User: Which surface does this nanobody cover on its target, a plant protein of the glyoxalase I family?

Target: MAAAEGVSLNHIARESTDVKRLSKFYQEMFGFEEVETPDFGELKIIWLRLPSSSLLIHLIQHSNGELAPSSSIPVKDPSHIRLGHHLCFSISNLHSFHNTLKDKGIETFETTNGNIKRVFFYDPDGNELEVFASIEDSS

Starting nanobody: EVQLVESGGGLVQAGGSLRLSCAASGSVSNIFGMGWYRQAPGKQRVVVASILDTGRTVYSNSVKGRFTISRDNAKNTVYLQMNSLKPEDTAVYYCWLWTFDAKLYWGQGTQVTVSS

Here is the predicted structure of the unmutated complex.
């Protein structure tokens, strides 16, 4: 059986308890931009594009329930980071970004392996995120 | 480039029916959904009905039970059957098409006027 040909990654999808809150987080933290999305009524969808790479993330809110949007999937122990699915972003300003996370009260876990520092945290829906510097820059 | 052409609008008495059509011209693939918005005089555009590539339909509360959206996949055409029309349905109706690549296309609009 032959592997698929012409493969490219089209998008990543994420369920959210509150797509507006999650969208705002990704816009503020990583510079995603909302694309114009038709209003689908009860089907709450927001699509985000990362301008630097054209990566699309599809956010879809949990259906049809009586659930209030939850702002709290608690992150109680960042040391469980890397045990599940996550997204990793390469950034150029790790030191200042890490300070921004601290200023916002976001718990982080850091590792250093060789000369590379990595910072882990959770988004508002409890999805794991990782960032590291694409260029070693202590300034 | 994709262009959307609406047809089927016009003047109709309250209680009557109209069927709108919207055909996509040009080569288009990877359609996520098509649908209809409307804009009444002095108001913002609002959703009317949507149909996804899966066949799932979504309606605004104001048109549920009176309007039916459907799609002919072979022709990339979406239809809006509007029954039991009311004067408050008077608006310019805009077709839209949205792709998985996040491209959104709009038609020029077709006027629907419902007289009492």
């Amino acid at each position: 059986m032959a592997a698929a040909e012409g493969v490219s990654l089209n998008h990543i999808a994420r369920e959210s308890t509150d797509v507006k809150r999650l969208s705002k987080f990704y816009q503020e933290m990583f510079g995603f931009e909302e694309v114009e999305t038709p209003d689908f009524g009860e089907l709450k969808i927001i699509w985000l594009r990362l301008p630097s790479s054209s990566l699309l993330i599809h956010l879809i809110q949990h259906s049809n329930g009586e659930l209030a949007p939850s702002s709290s999937i608690p992150v109680k122990d960042p040391s469980h980071i890397r045990l599940g699915h996550h997204l990793c972003f390469s950034i150029s300003n790790l030191h200042s970004f890490h300070n921004t996370l601290k200023d916002k009260g976001i718990e982080t876990f850091e590792t250093t392996n060789g000369n590379i520092k990595r910072v882990f945290f959770y988004d508002p829906d409890g999805n794991e995120l990782e960032v590291f510097a694409s260029i070693e820059d202590s300034s | 480039e994709v262009q959307l052409v609406e047809s089927g609008g016009g003047l109709v008495q309250a209680g009557g029916s109209l069927r709108l059509s919207c055909a996509a011209s040009g080569s288009v693939s990877n359609i996520f959904g098509m649908g209809w918005y409307r804009q009444a005089p002095g108001k913002q555009r609002v959703v009317v009905a949507s149909i996804l590539d899966t066949g799932r339909t979504v309606y605004s509360n104001s048109v549920k039970g009176r309007f039916t959206i459907s799609r002919d996949n072979a022709k990339n055409t979406v239809y809006l059957q509007m029954n039991s029309l009311k004067p408050e349905d008077t608006a310019v109706y805009y077709c839209w098409l949205w792709t998985f690549d996040a491209k959104l296309y709009w038609g020029q609009g077709t006027q629907v006027t419902v007289s009492s």

Reply: It covers the target's loop from Val35 to Phe40 and the strand carrying Ile45, Trp47 and Arg49. Numbering runs sequentially along each chain, without an antibody scheme. All structures and binding effects here are computed predictions, not measurements.

User: Starting from that template, does V58A leave binding intact?

Reply: Yes, predicted binding is essentially untouched. The binder's Val58, in CDR2, only grazes the target's Phe40 and Gly41, and alanine grazes Phe40 and Glu42, so there seems little to lose.

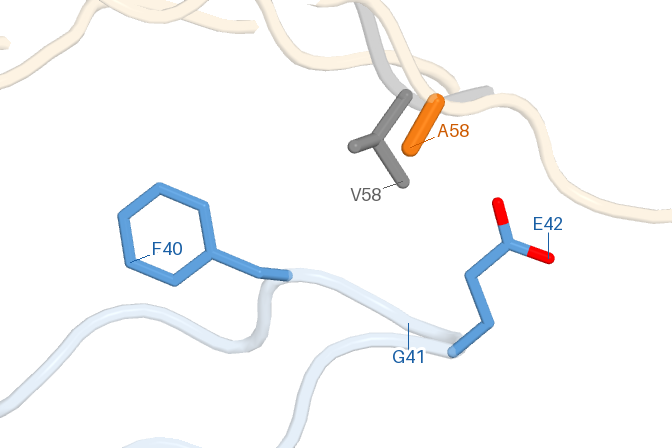
V58A near the target's Phe40, Gly41 and Glu42, with the old side chain gray, the new one orange and target residues blue. Here and below, any dashes link polar atoms that lie close in one sampled model; the description keeps to bonds found in a majority of the models.

User: Does V58L with T99I give the target a stronger partner?

Reply: No, an equivalent one in the predictions. The longer Leu58 rests against the target's Phe40 and Leu43, while CDR3 position 99 skims the target's Trp47 as either residue. The added contact brings no clear gain, and the template stays.

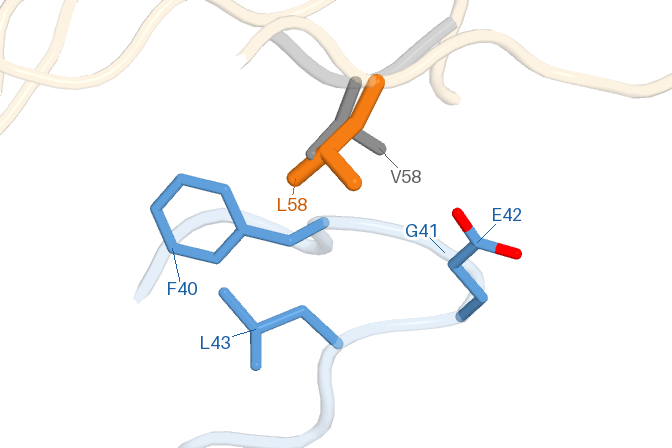
V58L with the target's Phe40, Gly41, Glu42 and Leu43.

User: How does binding shift, if at all, with F100H?

Reply: It isn't predicted to shift. The binder's Phe100, in CDR3, brushes the target's Asn10, His11, Trp47, Leu56 and His58. Histidine keeps all but His11, suggesting that this loose fit tolerates a more polar ring.

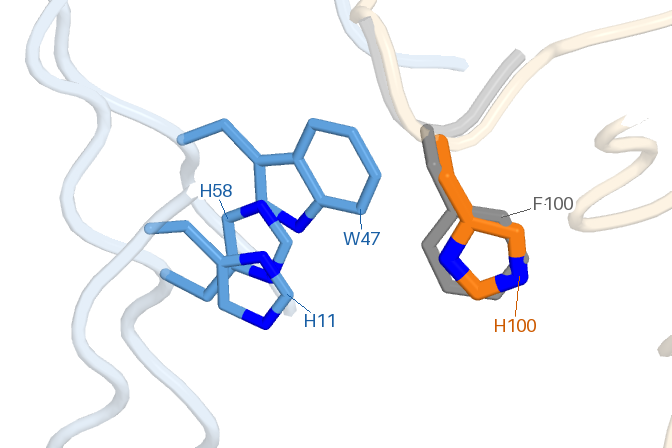
F100H with the target's His11, Trp47 and His58.

User: Does T99I alone preserve binding?

Reply: Yes, modelled binding is about the same. Isoleucine, like threonine, hardly reaches the target's Trp47. The binder's Asp101 loses its backbone hydrogen bond to the target's Arg49, at no evident cost.

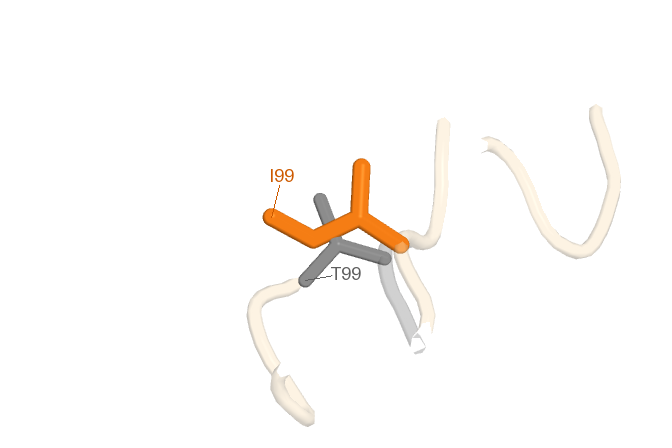
T99I, with no target residue close enough to draw.

User: Do L52Q and F100I make a stronger partner?

Reply: No, a weaker one is predicted, with no reliable bound arrangement. In the template, CDR2's Leu52 lies against the target's Phe40. Polar glutamine may suit that ring poorly, but the loss of the binder's Phe100 could also matter.

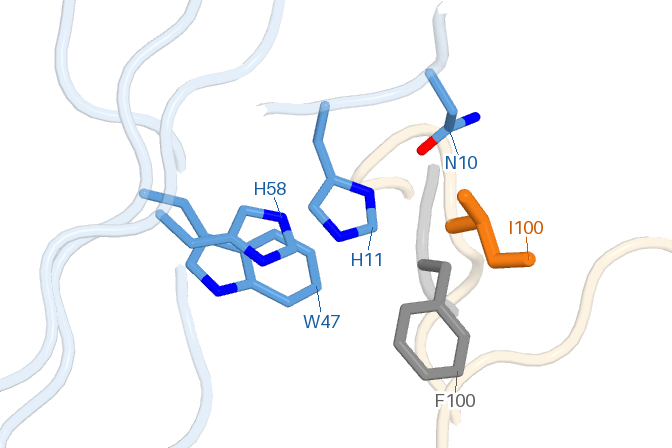
F100I with the target's Asn10, His11, Trp47 and His58.

User: Which way does binding move with L52F?

Reply: It holds level in the predictions. Phenylalanine keeps leucine's contact with the target's Phe40 and also reaches Leu43. A larger hydrophobic group apparently fits without adding much.

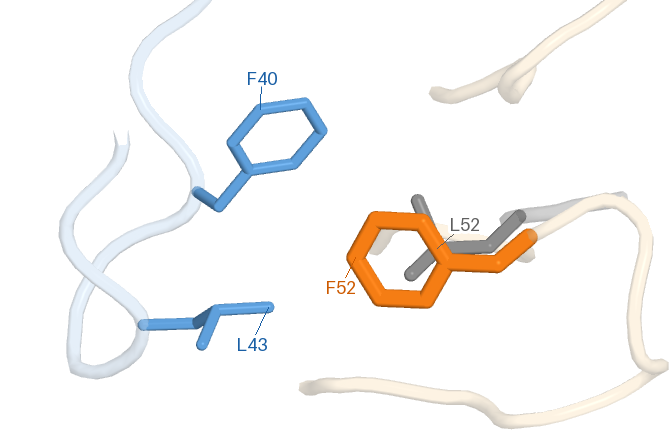
L52F with the target's Phe40 and Leu43.

User: Does binding survive L52S?

Reply: It is predicted to suffer, and the mutant can't be placed with confidence. Serine is small and polar, so it probably leaves the target's Phe40 exposed where leucine or phenylalanine covers it.

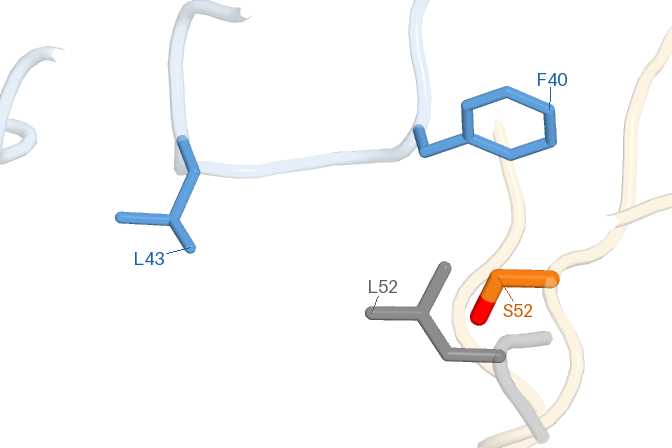
L52S with the target's Phe40 and Leu43.

User: Is the mutant with F32L and W96F a stronger partner?

Reply: No, it is computed to be weaker, and its position on the target is uncertain. CDR1's Phe32 normally meets the target's Phe40, Ile45 and Trp47, while CDR3's Trp96 covers Pro38 and Phe40. Both replacements are smaller and may loosen this cluster, though their effects can't be separated.

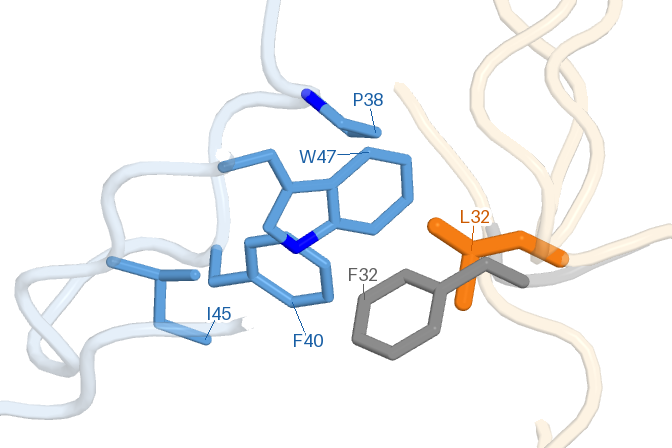
F32L with the target's Pro38, Phe40, Ile45 and Trp47.

User: How does binding respond to W96D?

Reply: Predicted binding falls, and no dependable complex emerges. Tryptophan offers a broad face to the target's Pro38 and Phe40. Aspartate likely removes that support and puts a charge beside nonpolar rings.

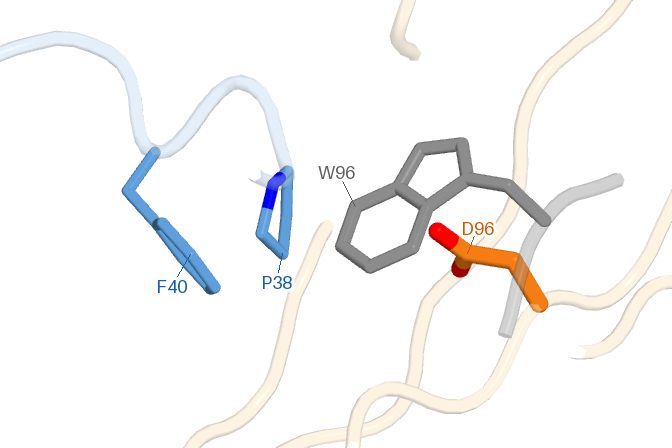
W96D with the target's Pro38 and Phe40.

User: Do W98Y and A102L leave binding intact?

Reply: No, they are expected to impair it, and the binding geometry becomes unclear. In CDR3, Trp98 contacts the target's Thr37, Pro38, Phe40 and Trp47, and Ala102 sits against Val35 and Trp47. Tyrosine's hydroxyl may be unwelcome, or leucine too bulky; the pair doesn't tell us which.

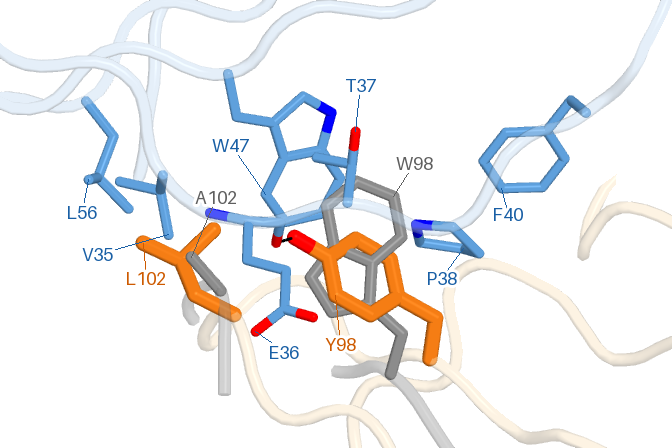
W98Y and A102L with the target's Val35, Glu36, Thr37, Pro38, Phe40, Trp47 and Leu56.

User: Does T99K give the target a stronger partner?

Reply: No, a comparable one is predicted. Lysine also just skims the target's Trp47, and the backbone hydrogen bond from the binder's Asp101 to the target's Arg49 again disappears. This position seems peripheral enough to accept a charge.

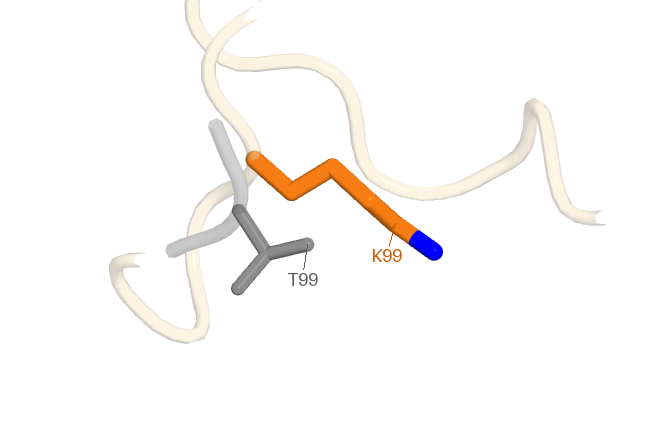
T99K, with no target residue near enough to show.

User: How does binding shift with F32K and L104R?

Reply: It shifts downward in the predictions, without a trustworthy placement. The binder's Phe32 normally lies among hydrophobic target residues, and CDR3's Leu104 against the target's Glu36 and Pro38. Burying a positive charge at either spot could be costly, but neither change is tested alone.

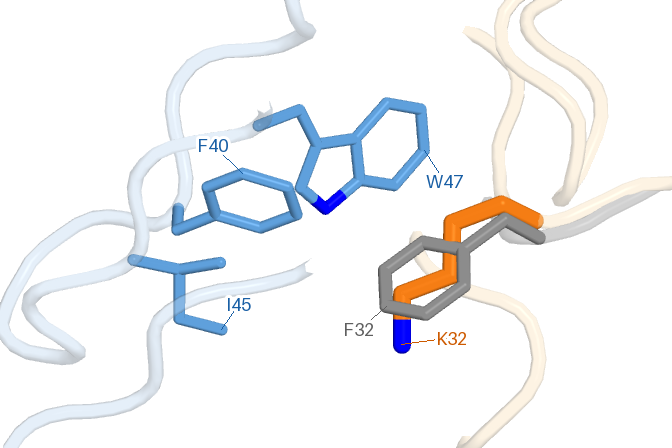
F32K with the target's Phe40, Ile45 and Trp47.

User: Does binding hold up with V58L and F100L?

Reply: Yes, and predicted binding improves, so this mutant becomes the template. Leu58 settles against the target's Phe40 and Leu43, which valine doesn't, while Leu100 brushes the same residues as phenylalanine. V58L brings no gain alongside T99I, which hints at a role for F100L or the combination, but neither change is isolated.

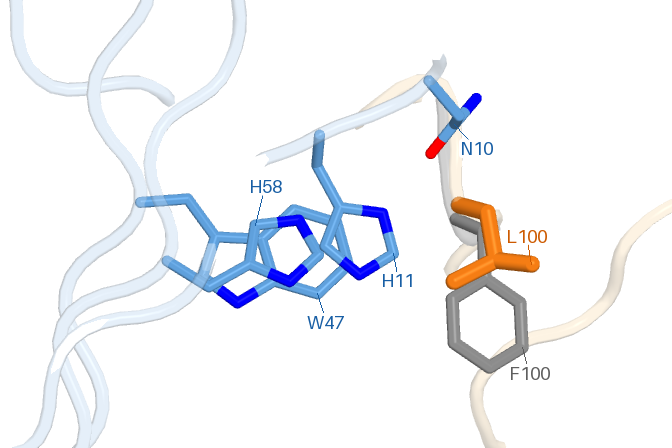
F100L with the target's Asn10, His11, Trp47 and His58.

User: Do F32Y and A102V make a stronger partner than this template?

Reply: No, a weaker one by prediction, with no convincing bound structure. The binder's Phe32 faces the target's Phe40, Ile45 and Trp47, and Ala102 now nestles against Val35, Trp47 and Leu56. An added hydroxyl or a branched side chain might crowd these sites, and either could be responsible.

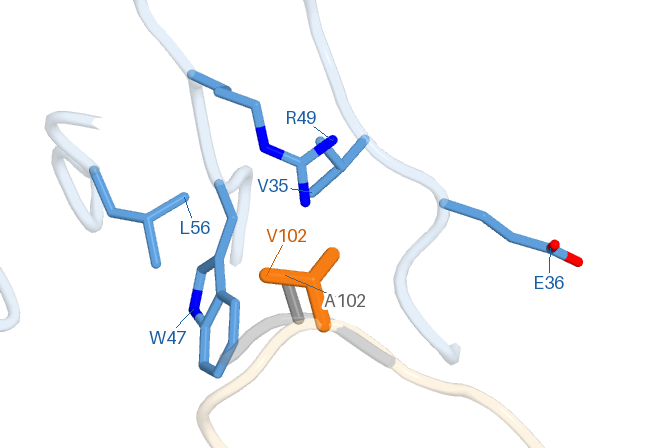
A102V with the target's Val35, Glu36, Trp47, Arg49 and Leu56.

User: What happens to binding with W98L?

Reply: Predicted binding rises sharply, and the change joins the template. Leucine keeps tryptophan's contacts with the target's Thr37, Pro38, Phe40 and Trp47, giving up Ile45. The binder's framework Tyr37 moves its packing from the target's Asp39 to Pro38. The binder's Leu100 gains a backbone hydrogen bond to the target's His58, while Asp101 loses a hydrogen bond to the target's Asn10. A compact, wholly nonpolar side chain may let the surrounding loop seat better.

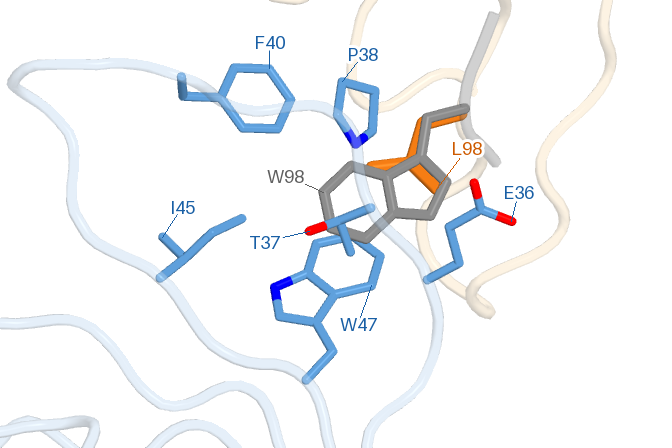
W98L with the target's Glu36, Thr37, Pro38, Phe40, Ile45 and Trp47.

User: Do T99Y and K103E leave binding intact?

Reply: Yes, they improve modelled binding, and both are kept. Tyr99 only grazes the target's Trp47, as threonine does, and CDR3 position 103 has no lasting target contact as lysine or glutamate. The contacts don't explain the gain or assign it to either change.

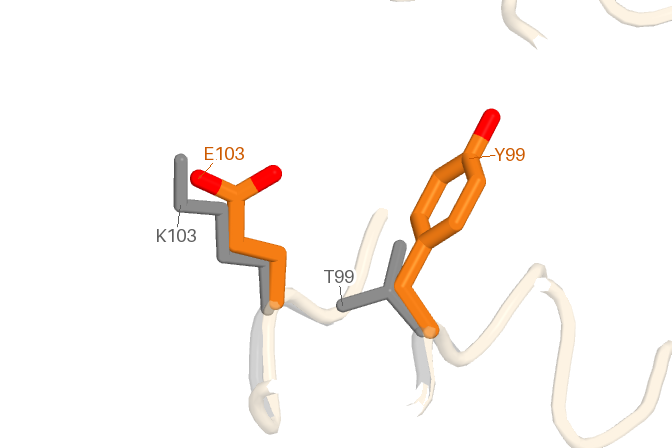
T99Y and K103E, with no target residue close enough to draw.

User: Which design is best overall?

Reply: That mutant, carrying V58L, W98L, T99Y, F100L and K103E. It is predicted to bind far better than the start, with a confidently modelled interface.

Final nanobody: EVQLVESGGGLVQAGGSLRLSCAASGSVSNIFGMGWYRQAPGKQRVVVASILDTGRTLYSNSVKGRFTISRDNAKNTVYLQMNSLKPEDTAVYYCWLLYLDAELYWGQGTQVTVSS

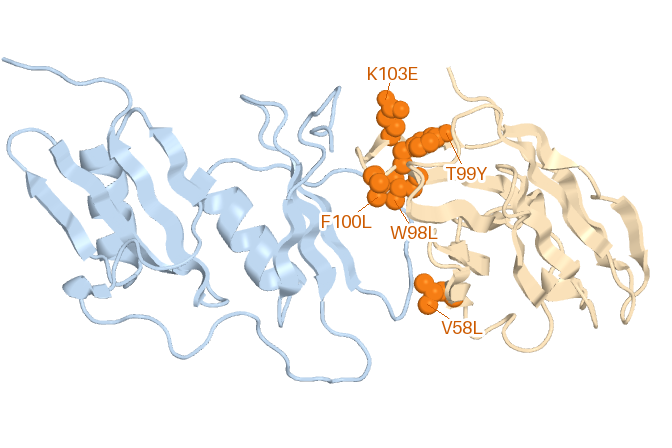
The final complex, with the target pale blue, the binder pale orange and side chains that differ from the start as orange spheres.

User: So what does this target want from a binder?

Reply: The predictions favor hydrophobic cover for the target's Pro38, Phe40 and Trp47. On the binder, that means tryptophan at 96, leucine over tryptophan at 98, and leucine or phenylalanine at 52. Phe32, small Ala102 and Leu104 look worth keeping, though the evidence comes only from paired changes. Leucines at 58 and 100 are favored together, as are Tyr99 and Glu103, with position 99 otherwise tolerant.

Polar contacts border this core in the final model: the binder's Tyr37 bonds to the target's Asp39 backbone, Arg56 forms a salt bridge with the target's Glu42, and Leu100 and Asp101 make backbone hydrogen bonds with the target's His58 and Arg49. The predictions argue against small polar or charged side chains at binder positions 52 and 96 and, less firmly, against extra bulk at 102.